# A nanobody against a DUF493 protein, side chain by side chain

The starting design was a 126-residue nanobody (VHH) that sat across a helix, a loop and a strand of its target, a DUF493 domain-containing protein from Flavobacteriales.

Target sequence: MKKSSLKDFEKLRNDLEKYQEWPSDYIFKFIIDNNHNKKEELLSKFDLTLCRLSTKESSNKKYVSITLIKHMIGPKEVIDKYLEVSKIDGIISL

Starting nanobody: QVQLVESGGGSVQAGGSLRLSCAASGNISNIVLVGWFRQAPGKEREGVAALYTLINKAYYADSVKGRFTVSLDNAKNTVYLQMNSLKPEDTALYYCAAAKETTRLNVLDPRGYEYWGQGTQVTVSA

Predicted starting complex, target first:
């Protein structure tokens, strides 16, 4: 699924402000093609020393689910990260 | 479910080099972190080097930076520790360790690793 529109990000930002305390740990979950270049492209956008990272391959091994848990200061930081990763072709943000 | 087997240890004179290998087998597809640790007699186990496997990025203890290099061969599922300019202080039992999740901010902290090899001895004589 292609990354969300500007209106979708505005809604997410409002929901994050409304329903979650800040600062807090935020859980990013992404699905990408299971290849080295895609994994590197995604993970290079994070400082992994500040994240809990785990992965899980799909049953047919075509896709990989990547979970990153990072302490975030507020909704803006979360939205900025989604915007940054949205440039990755074929990424699904859960 | 993950097995790690170290090899490549031995005796060498100060200034020499050794390459350690850590062969991984079992359910290894989701390993995100591999580390090298060492323990000298009477001392606590200490982190030497760690590698984020998915982006091939390495971190080193200050005591070995510039002398040791960690690398990954994905085709052989093997992580190497190239040790150059060895010193008597590097004498220790060297362990490979792996994790499927990064749970510690300090990747040289042994408490963040789930799977451990049996160790390989490195002895550096003056």
């Amino acid at each position: 699924m292609k990354k969300s529109s500007l209106k979708d990000f505005e809604k997410l930002r409002n929901d994050l402000e409304k329903y979650q305390e800040w600062p807090s740990d935020y859980i990013f979950k992404f699905i990408i093609d299971n290849n080295h270049n895609k994994k590197e492209e995604l993970l290079s956008k994070f400082d992994l020393t500040l994240c809990r990272l785990s992965t899980k391959e799909s049953s047919n091994k075509k896709y990989v689910s990547i979970t990153l848990i990072k302490h975030m200061i507020g909704p803006k930081e979360v939205i900025d990260k989604y915007l940054e990763v949205s440039k990755i072709d074929g990424i699904i943000s859960l | 479910q993950v097995q790690l087997v170290e090899s490549g240890g031995g005796s060498v004179q100060a200034g020499g080099s050794l390459r350690l290998s850590c062969a991984a087998s079992g359910n290894i597809s989701n390993i995100v972190l591999v580390g090298w640790f060492r323990q000298a007699p009477g001392k606590e186990r200490e982190g030497v080097a760690a590698l984020y496997t998915l982006i091939n990025k390495a971190y080193y203890a200050d005591s070995v930076k510039g002398r040791f290099t960690v690398s990954l061969d994905n085709a052989k599922n093997t992580v190497y520790l190239q040790m150059n300019s060895l010193k008597p202080e590097d004498t220790a039992l060297y362990y490979c360790a792996a994790a499927k999740e990064t749970t510690r901010l300090n990747v040289l902290d042994p408490r963040g690793y789930e799977y451990w090899g049996q160790g390989t001895q490195v002895t550096v004589s003056a």

Each effect reported here rests on a predicted complex, so structures and outcomes alike were computed, not measured. Numbering is sequential along each chain and follows no antibody scheme.

All three binding loops took part. In CDR1, Asn30 hydrogen-bonded to target Thr55, and Val32 rested on target Leu53. In CDR2, Leu54 and Ile55 lay against the target helix around Leu43, while Tyr52 and Tyr59 met the target loop at Leu48 and Thr49. In CDR3, Thr102 hydrogen-bonded to the backbone of target Cys51 and Leu53, with Glu101 and Leu105 touching target Ser54 and Leu50, respectively. Each trial was compared with its parent, the best design up to that point.

## The margin of CDR3

The first trial made the change N106S, which raised predicted affinity. Neither asparagine nor serine held a steady contact with the target. Nearby, binder Arg104 gained a salt bridge to target Asp25, and binder Leu105 came away from target Leu50, so the effect may have been an indirect adjustment of the loop. The N106S design became the parent.

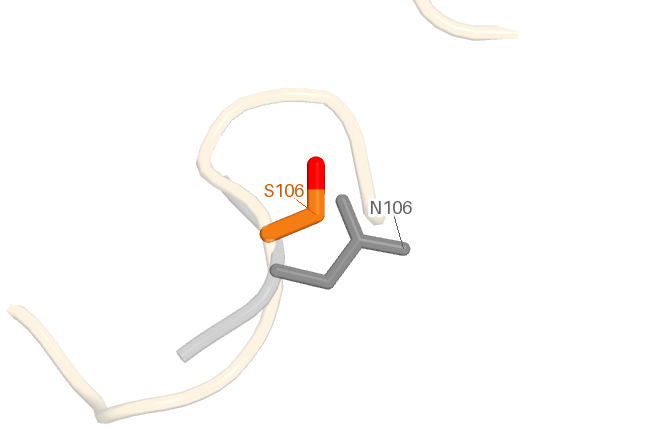
N106S, with the old side chain gray and the new one orange; target residues, blue in other close-ups, are too distant to be drawn. Each close-up shows one of several predicted models, with close polar atoms joined by dashes; the text follows the consensus of the predictions, so the two can differ.

## CDR2 against the helix and loop

The next change was L54F, and the predicted outcome for binding was a decline. Leucine had lain against target Lys39 and Leu43, its backbone hydrogen-bonded to target His36. Phenylalanine kept all of this and also reached target Thr55, so the contacts did not explain the loss. The parent stood.

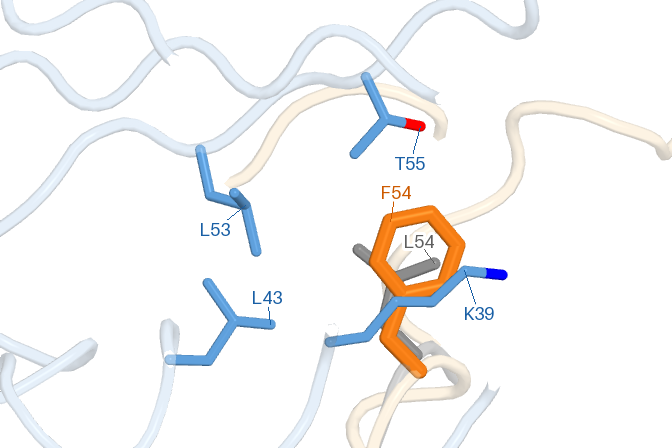
L54F beside target Lys39, Leu43, Leu53 and Thr55.

Relative to the parent, Y52W reduced predicted binding. Tyrosine had leaned on target Leu48, and tryptophan touched both Leu48 and Thr49. The larger indole may have fitted this loop less comfortably despite its wider reach, and it was not kept.

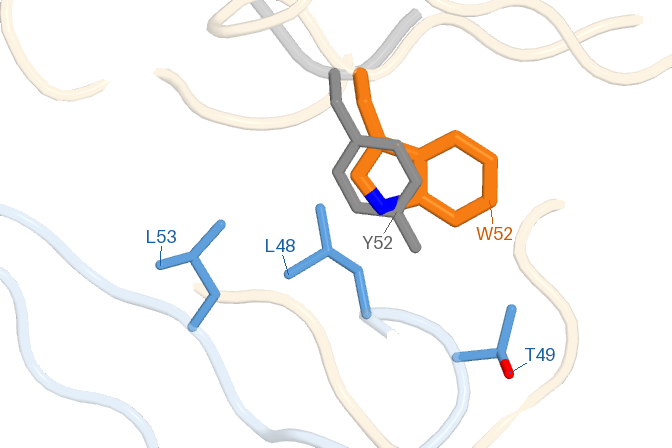
Y52W with target Leu48, Thr49 and Leu53.

Owing to I55F, the modelled complex weakened greatly. Isoleucine had sat against Glu40 and Leu43 on the target helix, whereas phenylalanine left Glu40 and met Leu43 and Leu48. A rigid ring was probably too bulky for this spot, and the parent kept isoleucine.

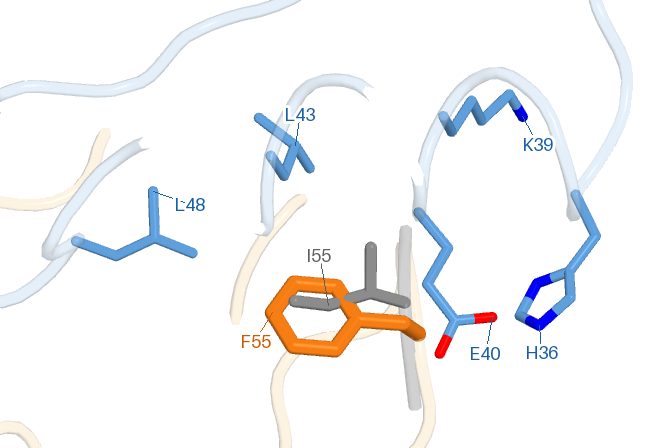
I55F among target His36, Lys39, Glu40, Leu43 and Leu48.

With Y52V installed, the nanobody was predicted to be a far inferior binder. Where tyrosine had covered target Leu48, the variant could no longer be placed reliably on the target at all. Valine is hydrophobic but short, which suggested that nonpolar character alone was insufficient here. It was discarded.

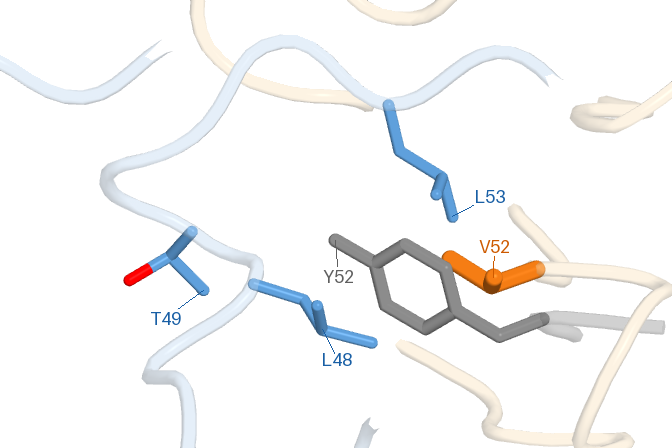
Y52V near target Leu48, Thr49 and Leu53.

## The strand edge and the adjoining leucine patch

T102D, in CDR3, sharply lowered predicted affinity and was dropped. Threonine had hydrogen-bonded to the backbone of target Cys51 and Leu53, paired its own backbone with Leu53, and nestled against that residue. Aspartate left no dependable binding arrangement. A carboxylate cannot donate a hydrogen bond as a hydroxyl does, and burying its charge beside backbone carbonyls was probably costly.

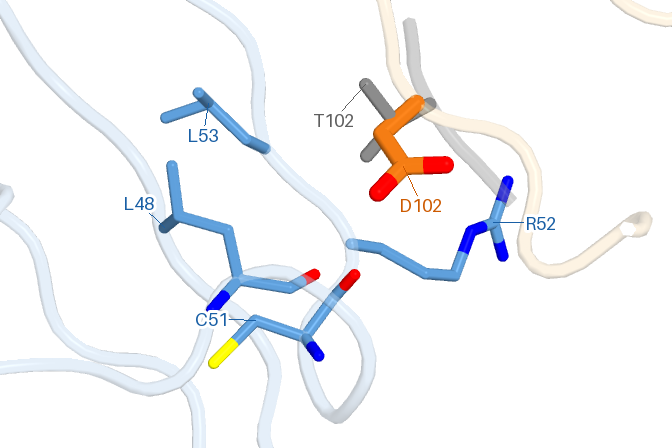
T102D with target Leu48, Cys51, Arg52 and Leu53.

Three changes were then made together, L54Q/I55L/R104K, and computed binding declined. Gln54 hydrogen-bonded to target Lys39, but gave up leucine's packing against Lys39 and Leu43 and its backbone bond to His36. Binder Leu55 still touched target Glu40 and Leu43, and Lys104 preserved the salt bridge to target Asp25. Lost nonpolar contact at position 54 was a plausible cause, though the trial did not isolate it. None of the three was retained.

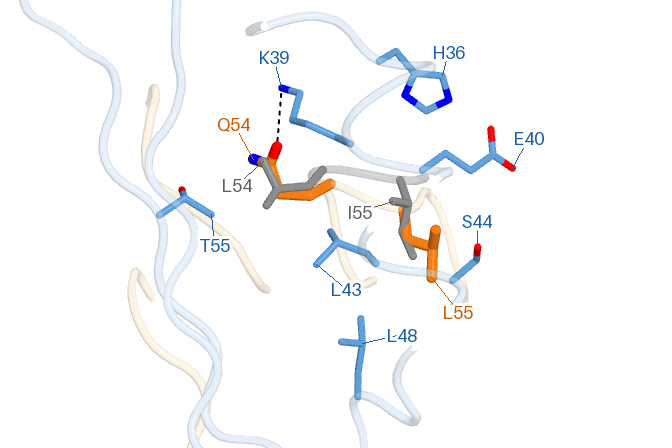
L54Q/I55L with target His36, Lys39, Glu40, Leu43, Ser44, Leu48 and Thr55.

Compared with the parent, the Y52S variant showed much reduced predicted binding, and it was set aside. Its position on the target became uncertain. Serine offers a hydroxyl without the ring that had reached target Leu48, suggesting that the ring was the important part of tyrosine.

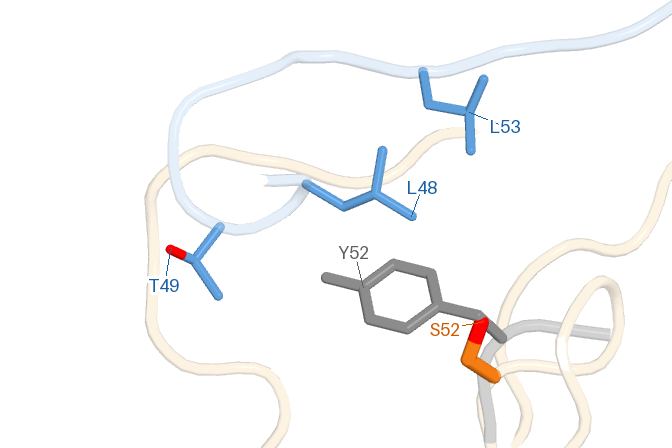
Y52S alongside target Leu48, Thr49 and Leu53.

After I55T, the modelled complex stayed about as strong as before. Threonine kept the contact with target Leu43 and lost the one with Glu40. Like isoleucine it branches at the beta carbon, so a compact shape seemed to matter more here than being wholly nonpolar. With no gain, the parent remained unchanged.

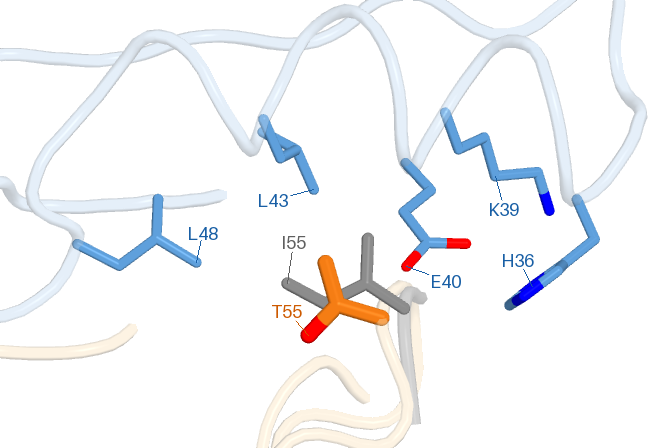
I55T among target His36, Lys39, Glu40, Leu43 and Leu48.

## CDR1 and the neighbouring loops

Carrying V32Q, the nanobody was expected to be a much poorer binder. Valine had rested on Leu53 in the target strand, and glutamine yielded no trustworthy pose. A longer, polar side chain was probably a poor partner for that leucine. Valine stayed.

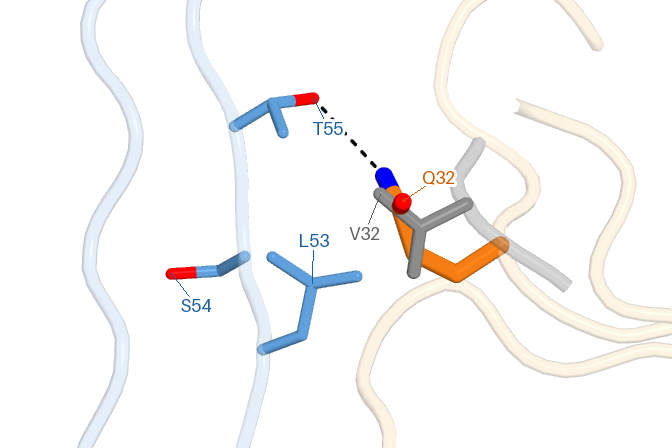
V32Q facing target Leu53, Ser54 and Thr55.

Back in CDR2, Y52N lowered predicted affinity steeply and was rejected. The parent's contact with target Leu48 gave way to an unsettled complex. Asparagine has a flat amide, but it is small and polar, and apparently could not stand in for an aromatic ring.

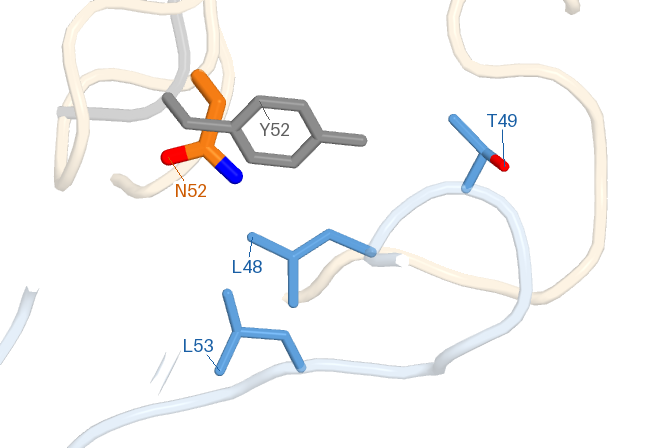
Y52N with target Leu48, Thr49 and Leu53.

The following change was S29K, and the result was essentially no difference in predicted binding. Serine only grazed target Glu57, as did lysine, so bringing opposite charges near each other did not produce a salt bridge. Binder Arg104 picked up a contact with target Leu50 without evident benefit. The parent kept Ser29.

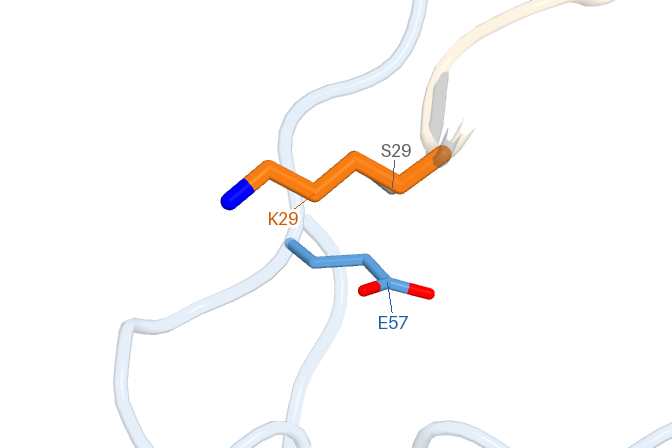
S29K near target Glu57.

Against the parent, V32K/L54H/E101M reduced computed binding severely. Val32 had covered target Leu53, Leu54 had met target His36, Lys39 and Leu43, and Glu101 had formed a salt bridge with target Arg52 while touching Ser54. The variant had no convincing placement and was abandoned. A charge beside target Leu53 was one likely problem, but any of the three changes could have contributed.

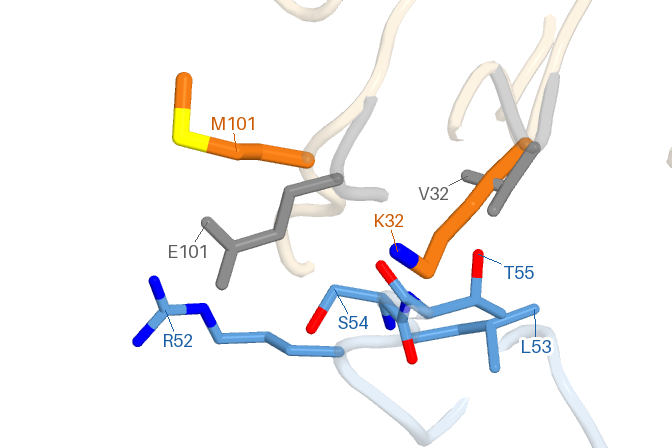
V32K/E101M laid onto the parent's pose, with target Arg52, Leu53, Ser54 and Thr55.

## Around the target loop and strand

As a result of R104L, the modelled complex strengthened. Arginine's salt bridge to target Asp25 was replaced by leucine lying against target Leu50, Cys51 and Arg52, and binder Val32 gained contact with target Ser54. Salt bridges often contribute little when water competes for both partners, so covering nonpolar surface was probably the better bargain. N106S/R104L became the parent.

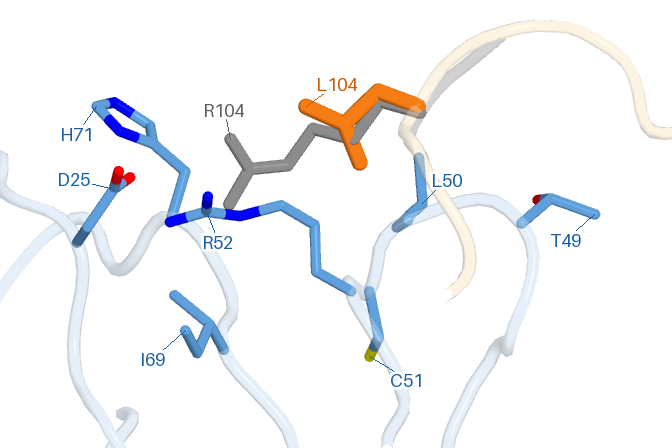
R104L with target Asp25, Thr49, Leu50, Cys51, Arg52, Ile69 and His71.

With Y52F/L54F/I55T installed, the nanobody was predicted to be a superior binder, and it became the new parent. Phe52 touched target Thr49 as well as Leu48. Phe54 kept leucine's contacts with target Lys39, Leu43 and Thr55 but lost the backbone bond to His36, while binder Thr55 held target Leu43 and released Glu40.

The adjustment spread further. Binder Ser29 gained a hydrogen bond to target Glu57, Asn30 moved its bond from the Glu57 backbone to target Thr55, and Tyr59 met target Thr49. Binder Val32 withdrew from target Ser54 and Thr55. On the earlier parent, L54F alone had been unfavorable and I55T neutral, and Y52F was never tried alone. The changes may have accommodated one another, but none could be given the credit.

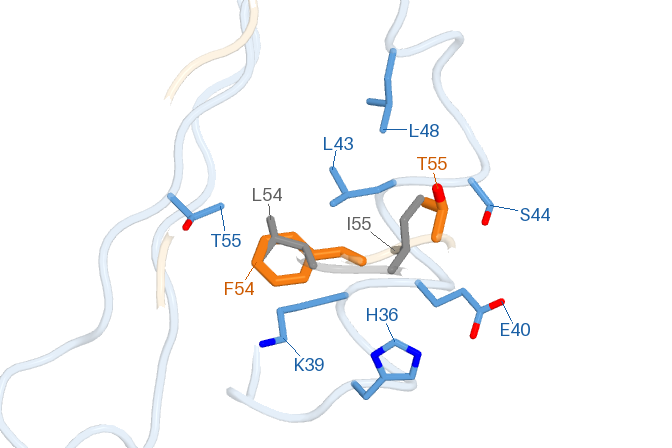
L54F/I55T with target His36, Lys39, Glu40, Leu43, Ser44, Leu48 and Thr55.

L104P lowered predicted affinity. Leucine had spanned target Leu50, Cys51 and Arg52, whereas proline merely brushed Thr49. Its side chain closes back onto the backbone, so it probably lacked the reach and may also have constrained CDR3. Leucine was retained.

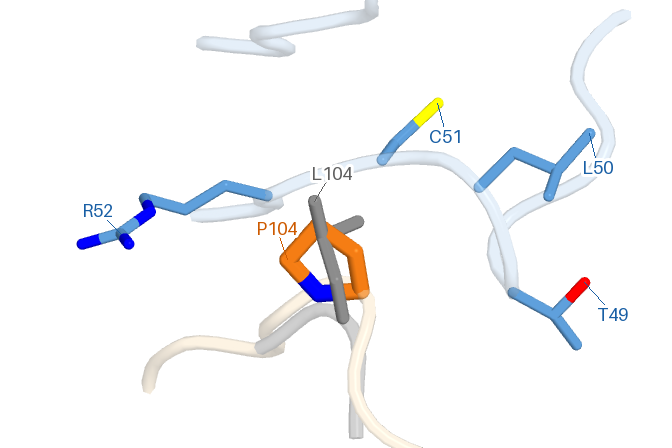
L104P beside target Thr49, Leu50, Cys51 and Arg52.

The change F52K was made next, and the predicted outcome was a large decline in binding. Phenylalanine had covered target Leu48 and Thr49, but with lysine no reliable complex emerged. A flexible, charged chain appeared no better a substitute for the ring than the small residues had been. Phe52 remained.

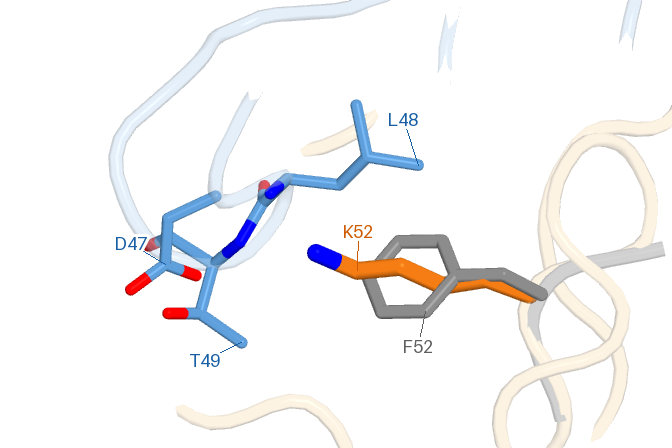
F52K laid onto the parent's pose, with target Asp47, Leu48 and Thr49.

Relative to the parent, V32Y reduced modelled binding and was not adopted. Tyrosine kept valine's contact with target Leu53 and extended to target Leu43 and Thr55. Binder Phe54 and Thr55 gained contacts with target His36 and Ser44, respectively, but binder Asn30 lost both its hydrogen bond and its packing with target Thr55. The large ring may have displaced a more useful neighbour.

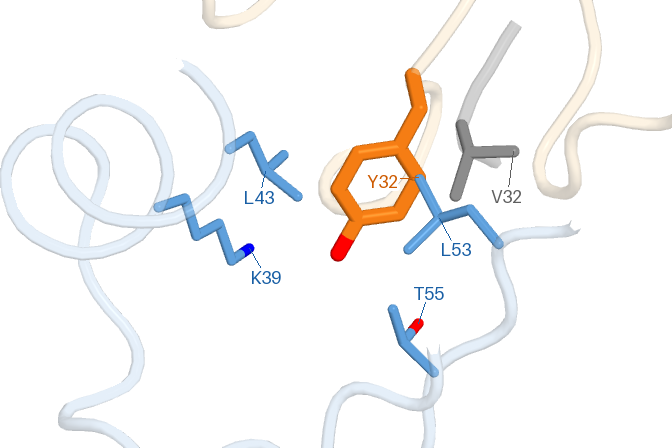
V32Y with target Lys39, Leu43, Leu53 and Thr55.

## The whole interface

The best design overall was Y52F/L54F/I55T/R104L/N106S. It had a confidently modelled interface and was predicted to bind far better than the starting nanobody.

Final nanobody: QVQLVESGGGSVQAGGSLRLSCAASGNISNIVLVGWFRQAPGKEREGVAALFTFTNKAYYADSVKGRFTVSLDNAKNTVYLQMNSLKPEDTALYYCAAAKETTLLSVLDPRGYEYWGQGTQVTVSA

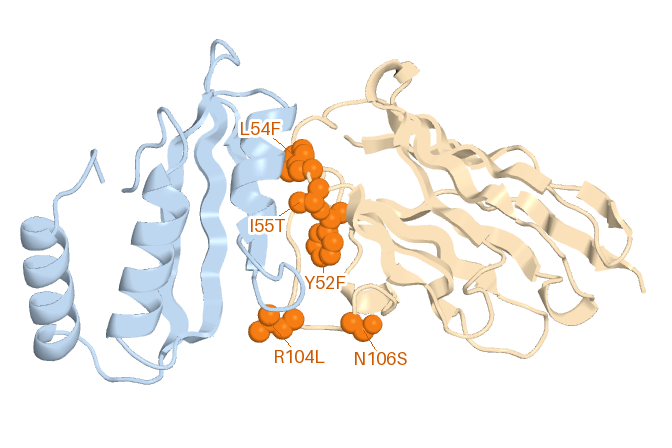
The final complex, with the target pale blue, the binder pale orange and the side chains that differ from the start as orange spheres.

The predictions favored a binder that hydrogen-bonded along the target strand and covered the leucines beside it. On the strand, that meant Thr102 against the backbone of target Cys51 and Leu53, and a small nonpolar Val32 on target Leu53, accompanied by hydrogen bonds from binder Ser29 and Asn30. At the target loop, they favored a single aromatic ring at binder position 52 over Leu48, and leucine at position 104 across Leu50, Cys51 and Arg52, with serine nearby at 106.

Against Leu43 on the target helix, binder position 55 suited a compact isoleucine or threonine. Position 54 suited a hydrophobic side chain, although phenylalanine appeared in an improved design only alongside other changes. The choices to avoid, according to the predictions, were nonaromatic residues at 52, aspartate at 102, glutamine at 32, proline at 104, and extra aromatic bulk at 32, 52 or 55. Touching more of the target did not by itself improve predicted binding.